Changes to a minibinder against a Sphingobium acetyltransferase family protein

Target, a GCN5-related N-acetyl-transferase family protein from Sphingobium, possibly a single domain of it: MDELQNVRDNEGEGRYELEGEGGTAIATYDRRDGALVFTHTQVPKALEGQGIASRLIAGALADVREKGLKVVPLCGFVAGYLDRHPEDQDLLALDAPG

Starting design, a 94-residue minibinder: HIDFRAEHFRRMRGIRGISERLIRRLYRLYRRLAREVRSLISEEDFLNRFIMAAKVVLVRVRYRGEEGRSDEDFARDVEDAALEFLPGYLRELQ

This is the structural model for those sequences.
């Protein structure tokens, strides 16, 4: 419960954010019709090794699902997360308008 | 009776932008790579990873507007993605 509560969608900046001790981890996206295009994931050095990037992406994908959106994983970390978490792979924008 | 490996590739036929020719090329690539990485990951687990890599590459190609990408270039992108996700695998550069 608490892990996902701290991940927020900063729509004005086009990014998901998760605050930790000593900084904020972010996952930047561009919005497309029905999908979020994840372009960059950034974790402050002070937060590395704590699993914060995985928690950030888990919370972001939960929000994406709740909003009925899909994902285009340009970011290698997000693509890697999807590879390791089959339960989220249905979020890929395979059937996006094109 | 059913070759589950081939069935996963046949299911890709329903995905827009993936031709039968590309599917056959990807299946041949998968078989080669699975042999190369068998000490790191089971053939079955690698199949799932490889299919996921193909889907990721397709989604990226569509987003980037690269519909003219050849089957060969597409397959190379899939190979790179499948090996990049593999824990402990290091593709040595000569």
């Amino acid at each position: 419960m608490d892990e996902l509560q701290n991940v927020r969608d900063n729509e004005g900046e086009g990014r998901y954010e998760l605050e930790g001790e000593g900084g904020t981890a972010i996952a930047t996206y561009d919005r497309r019709d029905g999908a979020l295009v994840f372009t960059h994931t950034q974790v402050p050095k002070a937060l590395e090794g704590q699993g914060i990037a995985s928690r950030l992406i888990a919370g972001a994908l939960a929000d994406v699902r709740e909003k009925g959106l899909k994902v285009v994983p340009l970011c290698g970390f997000v693509a890697g997360y999807l590879d390791r978490h089959p339960e989220d792979q249905d979020l890929l924008a395979l059937d996006a308008p094109g | 009776h059913i070759d589950f490996r081939a069935e996963h590739f046949r299911r890709m036929r329903g995905i827009r932008g993936i031709s039968e020719r590309l599917i056959r090329r990807l299946y041949r690539l998968y078989r080669r790579l699975a042999r190369e990485v068998r000490s790191l990951i089971s053939e079955e687990d690698f199949l799932n990873r490889f299919i996921m890599a193909a889907k990721v590459v397709l989604v990226r190609v569509r987003y980037r507007g690269e519909e003219g990408r050849s089957d060969e270039d597409f397959a190379r992108d899939v190979e790179d993605a499948a090996l990049e996700f593999l824990p402990g695998y290091l593709r040595e550069l000569q």

The target's site combined strand residues (D30, R32, V37, V71 to P73), helical residues (including A79, G80, L82, D83, R84 and Q89) and loops bearing L74 and L92 to D95. The binder met it mainly through helix 3, from R49 to Y63, with F85 reaching over from helix 4. Structures and outcomes alike came from computation, not from an assay. Each step was made on the best design so far and compared with it.

Step 1, V56->P/R62->K/Y63->L, was predicted to weaken binding sharply, and no reliable pose emerged. Binder V56 had rested on target P73 and L92, R62 had hydrogen-bonded to the target's L94 backbone, and Y63 had covered target R32, V37, V72 and L74. Proline probably disrupted helix 3, though the shorter side chains at 62 and 63 may also have mattered.

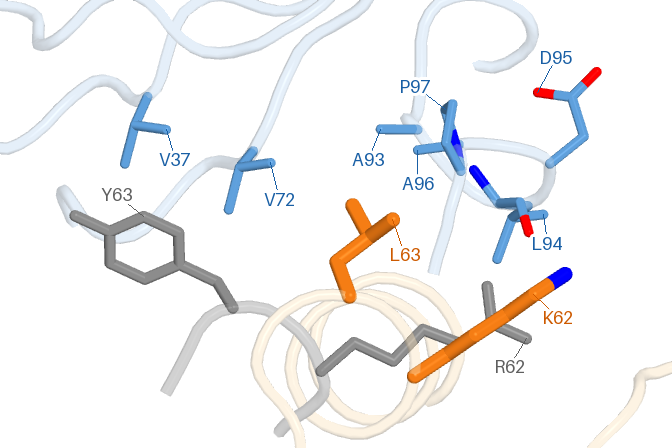
Y63->L and R62->K laid onto the earlier pose near target V37, V72 and A93 to P97, with old side chains gray, new ones orange and target residues blue. Only one of the repeated predictions is pictured each time, with dashes for its possible hydrogen bonds; the text counts only contacts that most of the models share.

Step 2, K55->L/Y63->N, ranked far lower and could not be placed with confidence. Binder K55 had lain against target L94. Small, polar asparagine seemed a poor substitute for the Y63 ring on a largely hydrophobic patch, but its effect was not separated from that of K55->L.

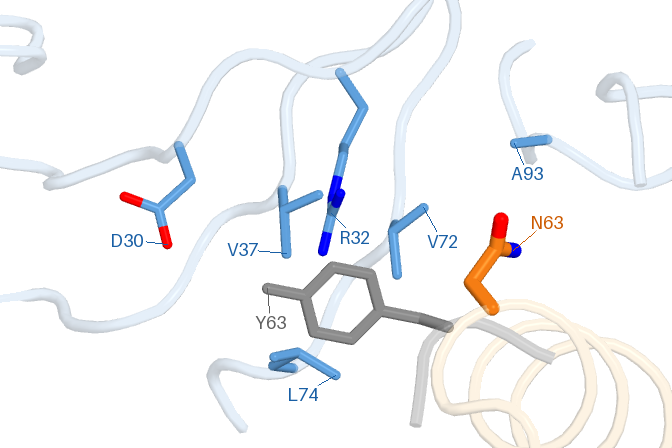
Y63->N laid onto the earlier pose, with target D30, R32, V37, V72, L74 and A93.

Step 3, R16->K/Y63->W/F85->E, gave a predicted loss and an uncertain pose. Binder R16, in a loop, had made no lasting contact. Tryptophan may have been too bulky at 63, while glutamate replaced a ring that had sat on target A79, G80 and D83, and could have repelled that aspartate.

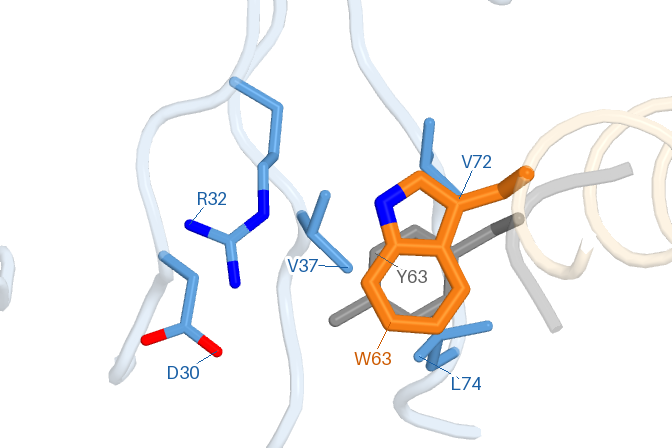
Y63->W with target D30, R32, V37, V72 and L74.

Step 4, M52->F/L58->I, was predicted to boost binding greatly, and both changes were carried forward. Binder F52 kept methionine's contacts with target L82, Q89 and L92 and added D83, whereas position 58 gave up a faint touch on target L94. Elsewhere, binder I15 reached target L94 and F85 lost its packing. A broad, rigid ring filling the space around target L82 was the likelier explanation, although neither change was tried alone.

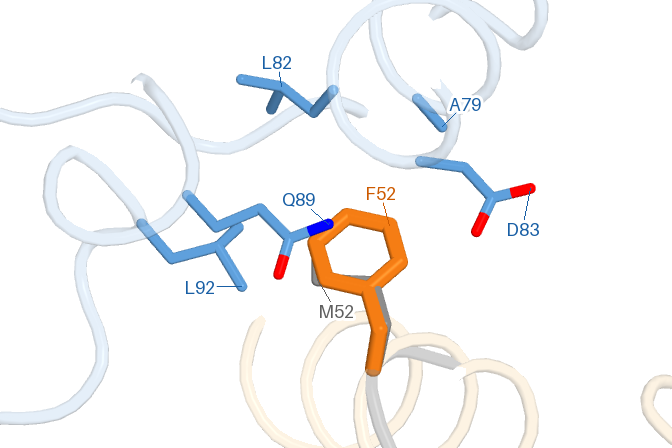
M52->F among target A79, L82, D83, Q89 and L92.

Step 5, I18->F/D77->L, ranked higher and became the best design so far. Neither position, one in a loop and one in helix 4, touched the target consistently before or after. Binder F85 returned to target A79 and D83, while F52 slipped off target L92. The contacts did not clearly explain the gain, which may have come through the binder's own packing.

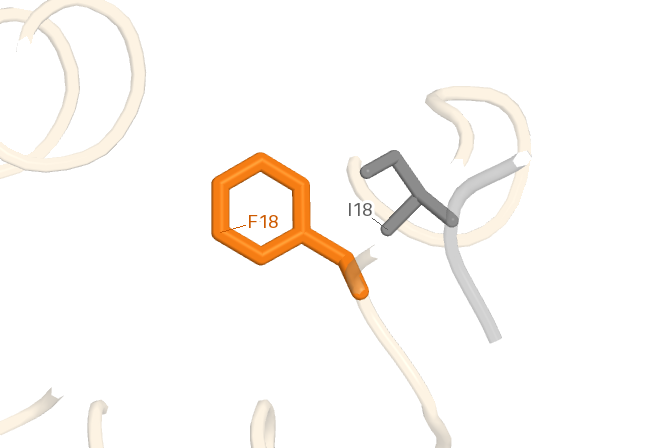
I18->F, with no target residue near enough to draw.

Step 6, R49->G/R60->H, was computed to be strongly unfavorable. Binder R49 had held target D83 through a salt bridge, a backbone hydrogen bond and packing; glycine hardly reached it. H60 still lay on target L74 and bonded to the P73 backbone, but lacked arginine's bond to the L74 backbone. Both arginines seemed to offer reach and hydrogen-bond donors that the replacements could not match.

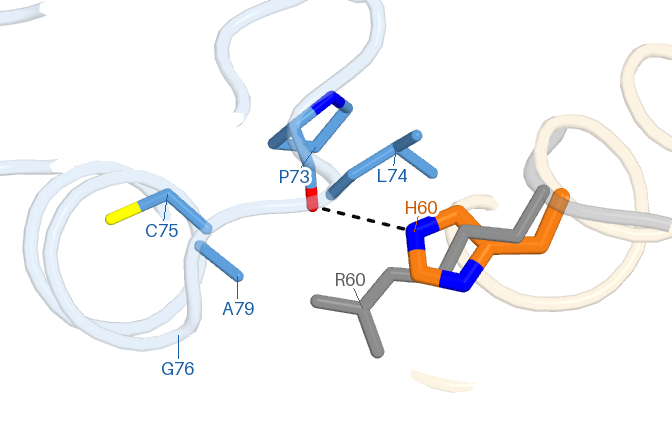
R60->H beside target P73, L74, C75, G76 and A79.

Step 7, R16->I/F52->W, brought a large predicted loss. Binder W52 kept the contacts with target L82, D83 and Q89 and regained L92, while position 16 only shifted a glancing contact from target D95 to L94. Binder F18 took over from I15 on target L94, and F85 left target A79 and D83. The larger ring may have crowded the neighboring helix 4 contact, though the loop change could have contributed.

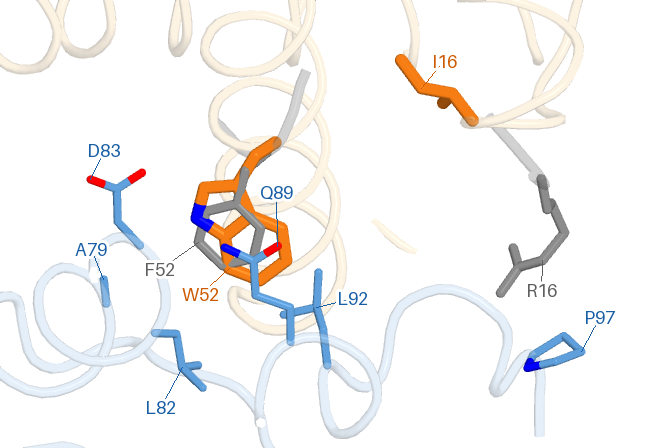
F52->W and R16->I with target A79, L82, D83, Q89, L92 and P97.

Step 8, K55->E/R62->M, was predicted to diminish binding severely. Binder E55 still leaned on target L94, but M62 merely grazed the loop where arginine had packed on target L94, bonded to its backbone and formed a salt bridge with D95. Binder Y89 gained a hydrogen bond to target D83 and F52 regained target L92, while F85 lost its packing. Removing positive charge and adding negative charge near this acidic loop was a plausible cause.

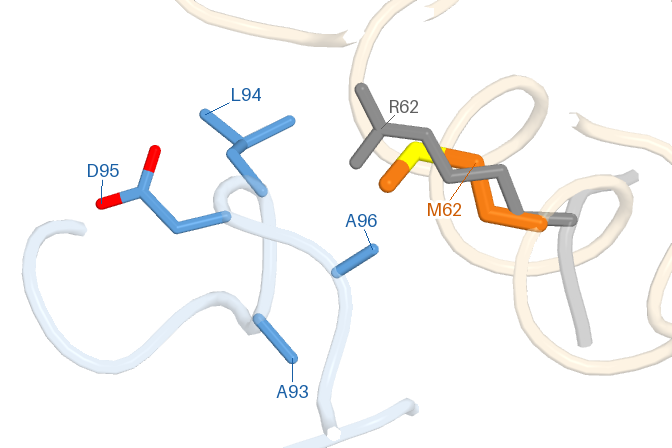
R62->M beside target A93, L94, D95 and A96.

Step 9, R64->L/R69->M/D71->V, produced a predicted gain, and all three changes were kept. Binder R64, in helix 3, had only brushed target L74, and none of the new residues made a lasting contact. Binder F52 recovered target L92 as I15 left target L94. Swapping these charges for hydrophobic side chains might have steadied the turn between helices 3 and 4, but the contacts offered no direct explanation.

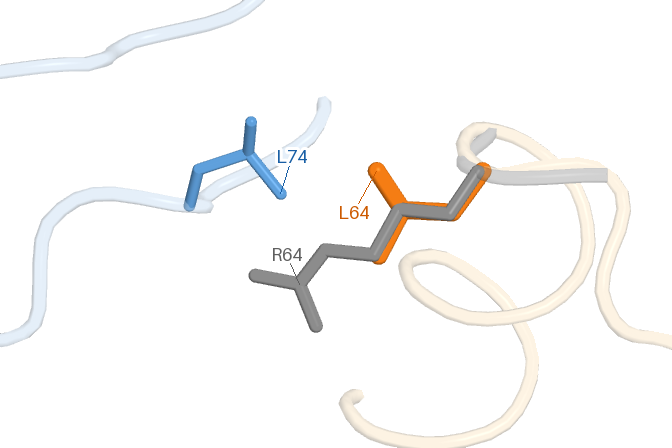
R64->L near target L74.

Step 10, V56->F/R62->T, ranked much lower. Binder F56 pressed on target P73 and A79, which valine had only skimmed, but R60 lost its bond to the target's P73 backbone. Short T62 also lost the bond to the target's L94 backbone. The added bulk may have wedged helix 3 away from the target, so closer packing at one position came with poorer hydrogen bonding nearby.

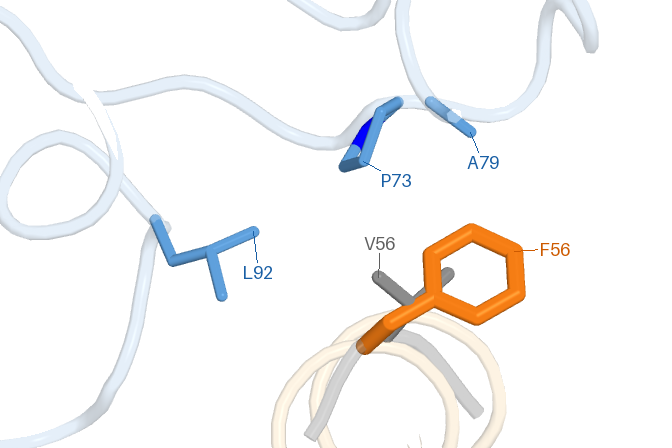
V56->F with target P73, A79 and L92.

Step 11, F52->N/V59->I/G88->E, was computed to be highly unfavorable and left the pose unresolved. Asparagine removed the ring from target L82 and L92, a likely cost. Isoleucine enlarged a valine nestled among target V72, L92, A93 and L94, and glutamate replaced a helix 4 glycine that had just reached target R84. Their separate effects remained unknown.

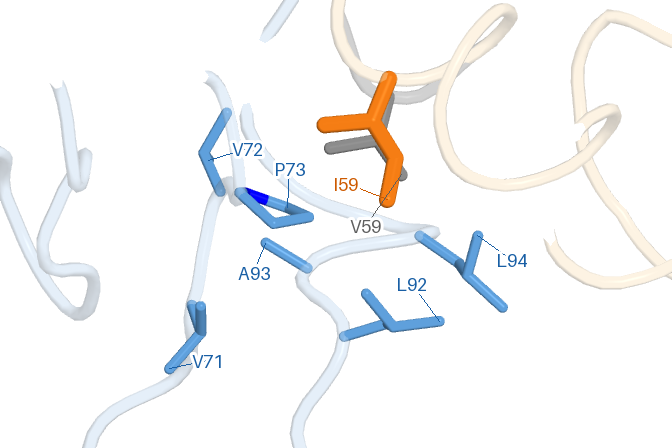
V59->I among target V71, V72, P73, L92, A93 and L94.

Step 12, V56->E/R60->F, was predicted to weaken binding greatly, with no dependable pose. Glutamate put a charge where valine had faced nonpolar target P73, A79 and L92. Phenylalanine could not donate the hydrogen bonds that binder R60 had made to the target's P73 and L74 backbone. Either mismatch might have been enough.

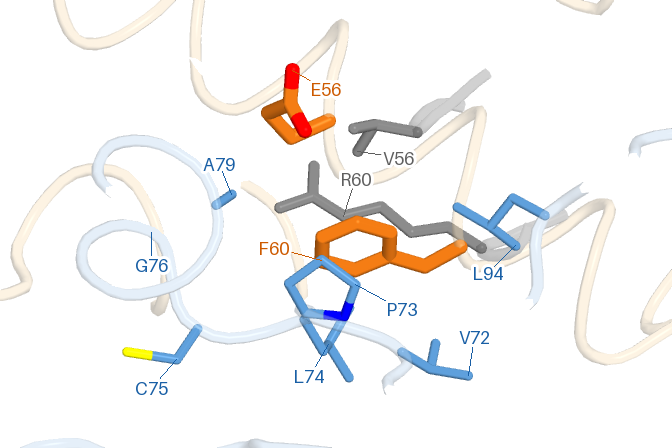
R60->F and V56->E with target V72 to G76, A79 and L94.

Step 13, V59->M/F85->G, gave a steep predicted loss. The pose shifted, with binder M59 trading target A93 for P73 and G85 losing the ring's contacts with target A79, G80 and D83. Binder L86 moved onto target A79, I15 reached target L94 and Y63 bonded to target D30, but R49 and R60 lost their backbone bonds to target D83 and P73. Extra length at 59 and a gap at 85 may together have tilted the binder.

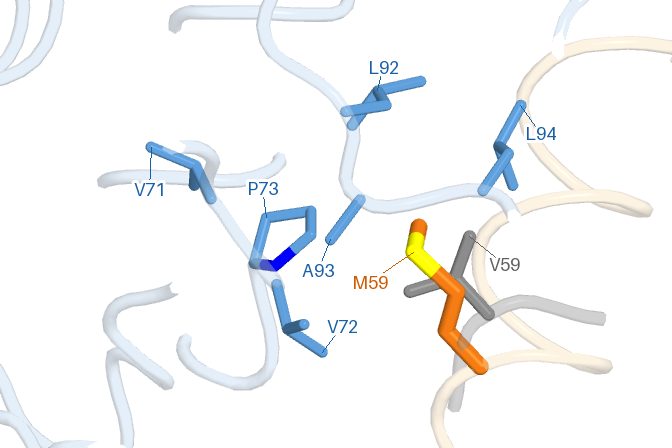
V59->M among target V71, V72, P73, L92, A93 and L94.

Step 14, R49->E/R60->L/G88->A, ranked far lower. Binder E49 set a negative charge beside target D83, probably turning attraction into repulsion. L60 packed on target P73 and L74 without bonding to their backbone, and A88 made no lasting contact. Binder Y63 and F85 lost target L74 and G80 respectively, and new contacts from binder I15 and R62 to the target's A93 and L94 did not compensate.

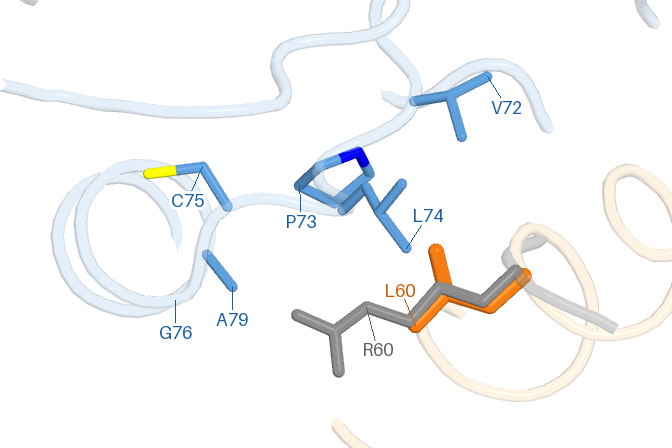
R60->L with target V72, P73, L74, C75, G76 and A79.

Step 15, F52->E/Y63->F/E84->H, was predicted to diminish binding heavily, and the binder had no trustworthy placement. A carboxylate at 52 would have faced hydrophobic target L82 and L92 as well as acidic D83, making it the most obvious suspect. The step therefore said little about removing the hydroxyl of binder Y63, or about replacing binder E84, which had only grazed target G76.

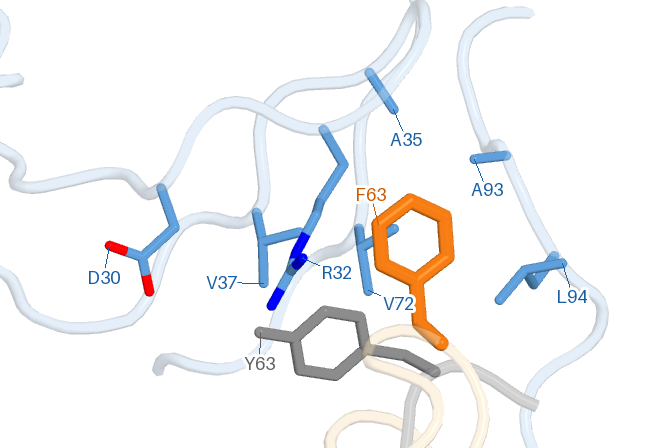
Y63->F with target D30, R32, A35, V37, V72, A93 and L94.

Step 16, A6->R/D45->A, was computed to be unfavorable. Neither position, in helices 1 and 3, held a contact before or after. Even so, binder R49 lost its packing and backbone bond with target D83, and binder E92 stopped packing on target R84. D45 lay one turn from R49 and may have helped position it, but the contacts did not establish a cause.

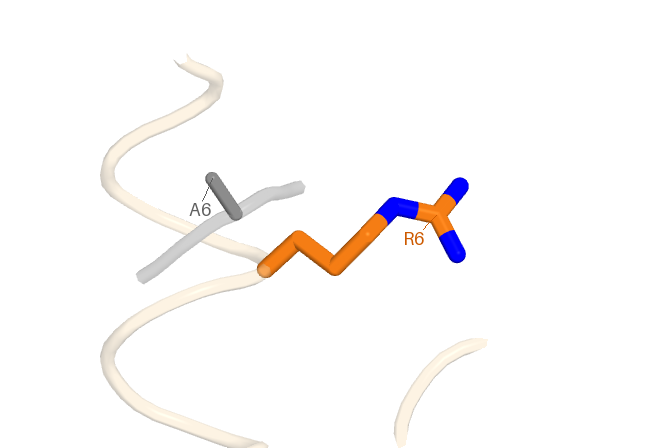
A6->R, with no target residue within drawing distance.

Step 17, R60->L/F85->Y, ranked lower. Binder L60 again offered packing in place of backbone hydrogen bonds. Y85 bonded to the target's G76 backbone and stayed on G80 but left A79 and D83. Binder R49 lost its packing and backbone bond with target D83, and V56 replaced F52 on target L92. The loss was milder than in step 14, consistent with an added cost from R49->E there, although the other changes also differed.

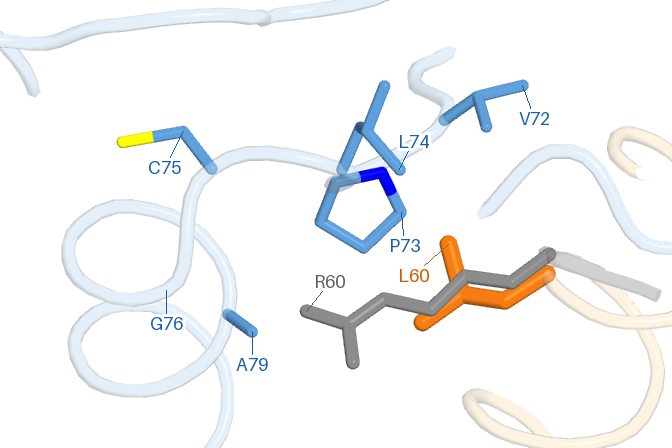
R60->L beside target V72 to G76 and A79.

The best design overall came from step 9 and carried I18->F/M52->F/L58->I/R64->L/R69->M/D71->V/D77->L. It ranked far above the start and had a confidently predicted interface.

Final design: HIDFRAEHFRRMRGIRGFSERLIRRLYRLYRRLAREVRSLISEEDFLNRFIFAAKVVIVRVRYLGEEGMSVEDFARLVEDAALEFLPGYLRELQ

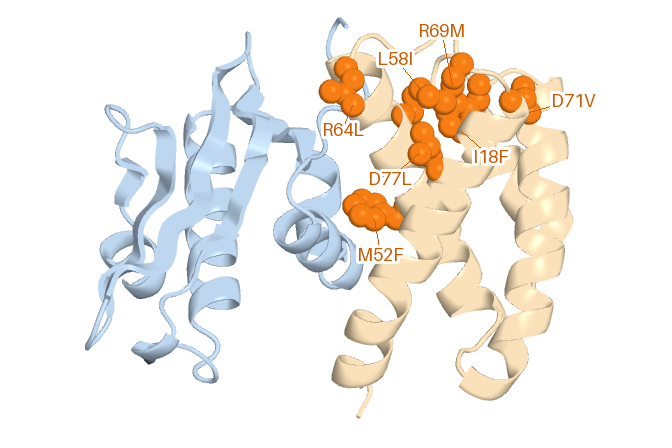
The whole final complex, with the target pale blue, the binder pale orange and side chains that differ from the start as orange spheres.

The predictions favored a binder that presented a hydrophobic face along helix 3, edged with arginines. Phenylalanine at 52 covered target L82 and L92, compact valines sat at 56 and 59, and K55 lay against target L94. Y63 spread over target R32, V37, V72 and L74, and F85 over target A79, G80 and D83. Among the arginines, R49 paired with target D83, R60 bonded to the target's P73 and L74 backbone, and R62 to its L94 backbone. Binder E92 added a salt bridge with target R84. Hydrophobic replacements outside the contact face accompanied further predicted gains, for reasons that stayed unclear.

The predictions went against acidic residues near target D83 or D95, polar residues or tryptophan at 52, proline or charge at 56, larger side chains at 56 and 59, and replacement of Y63, F85 or any of those three arginines. Because every step combined changes, these preferences rested on recurring patterns and not on isolated substitutions.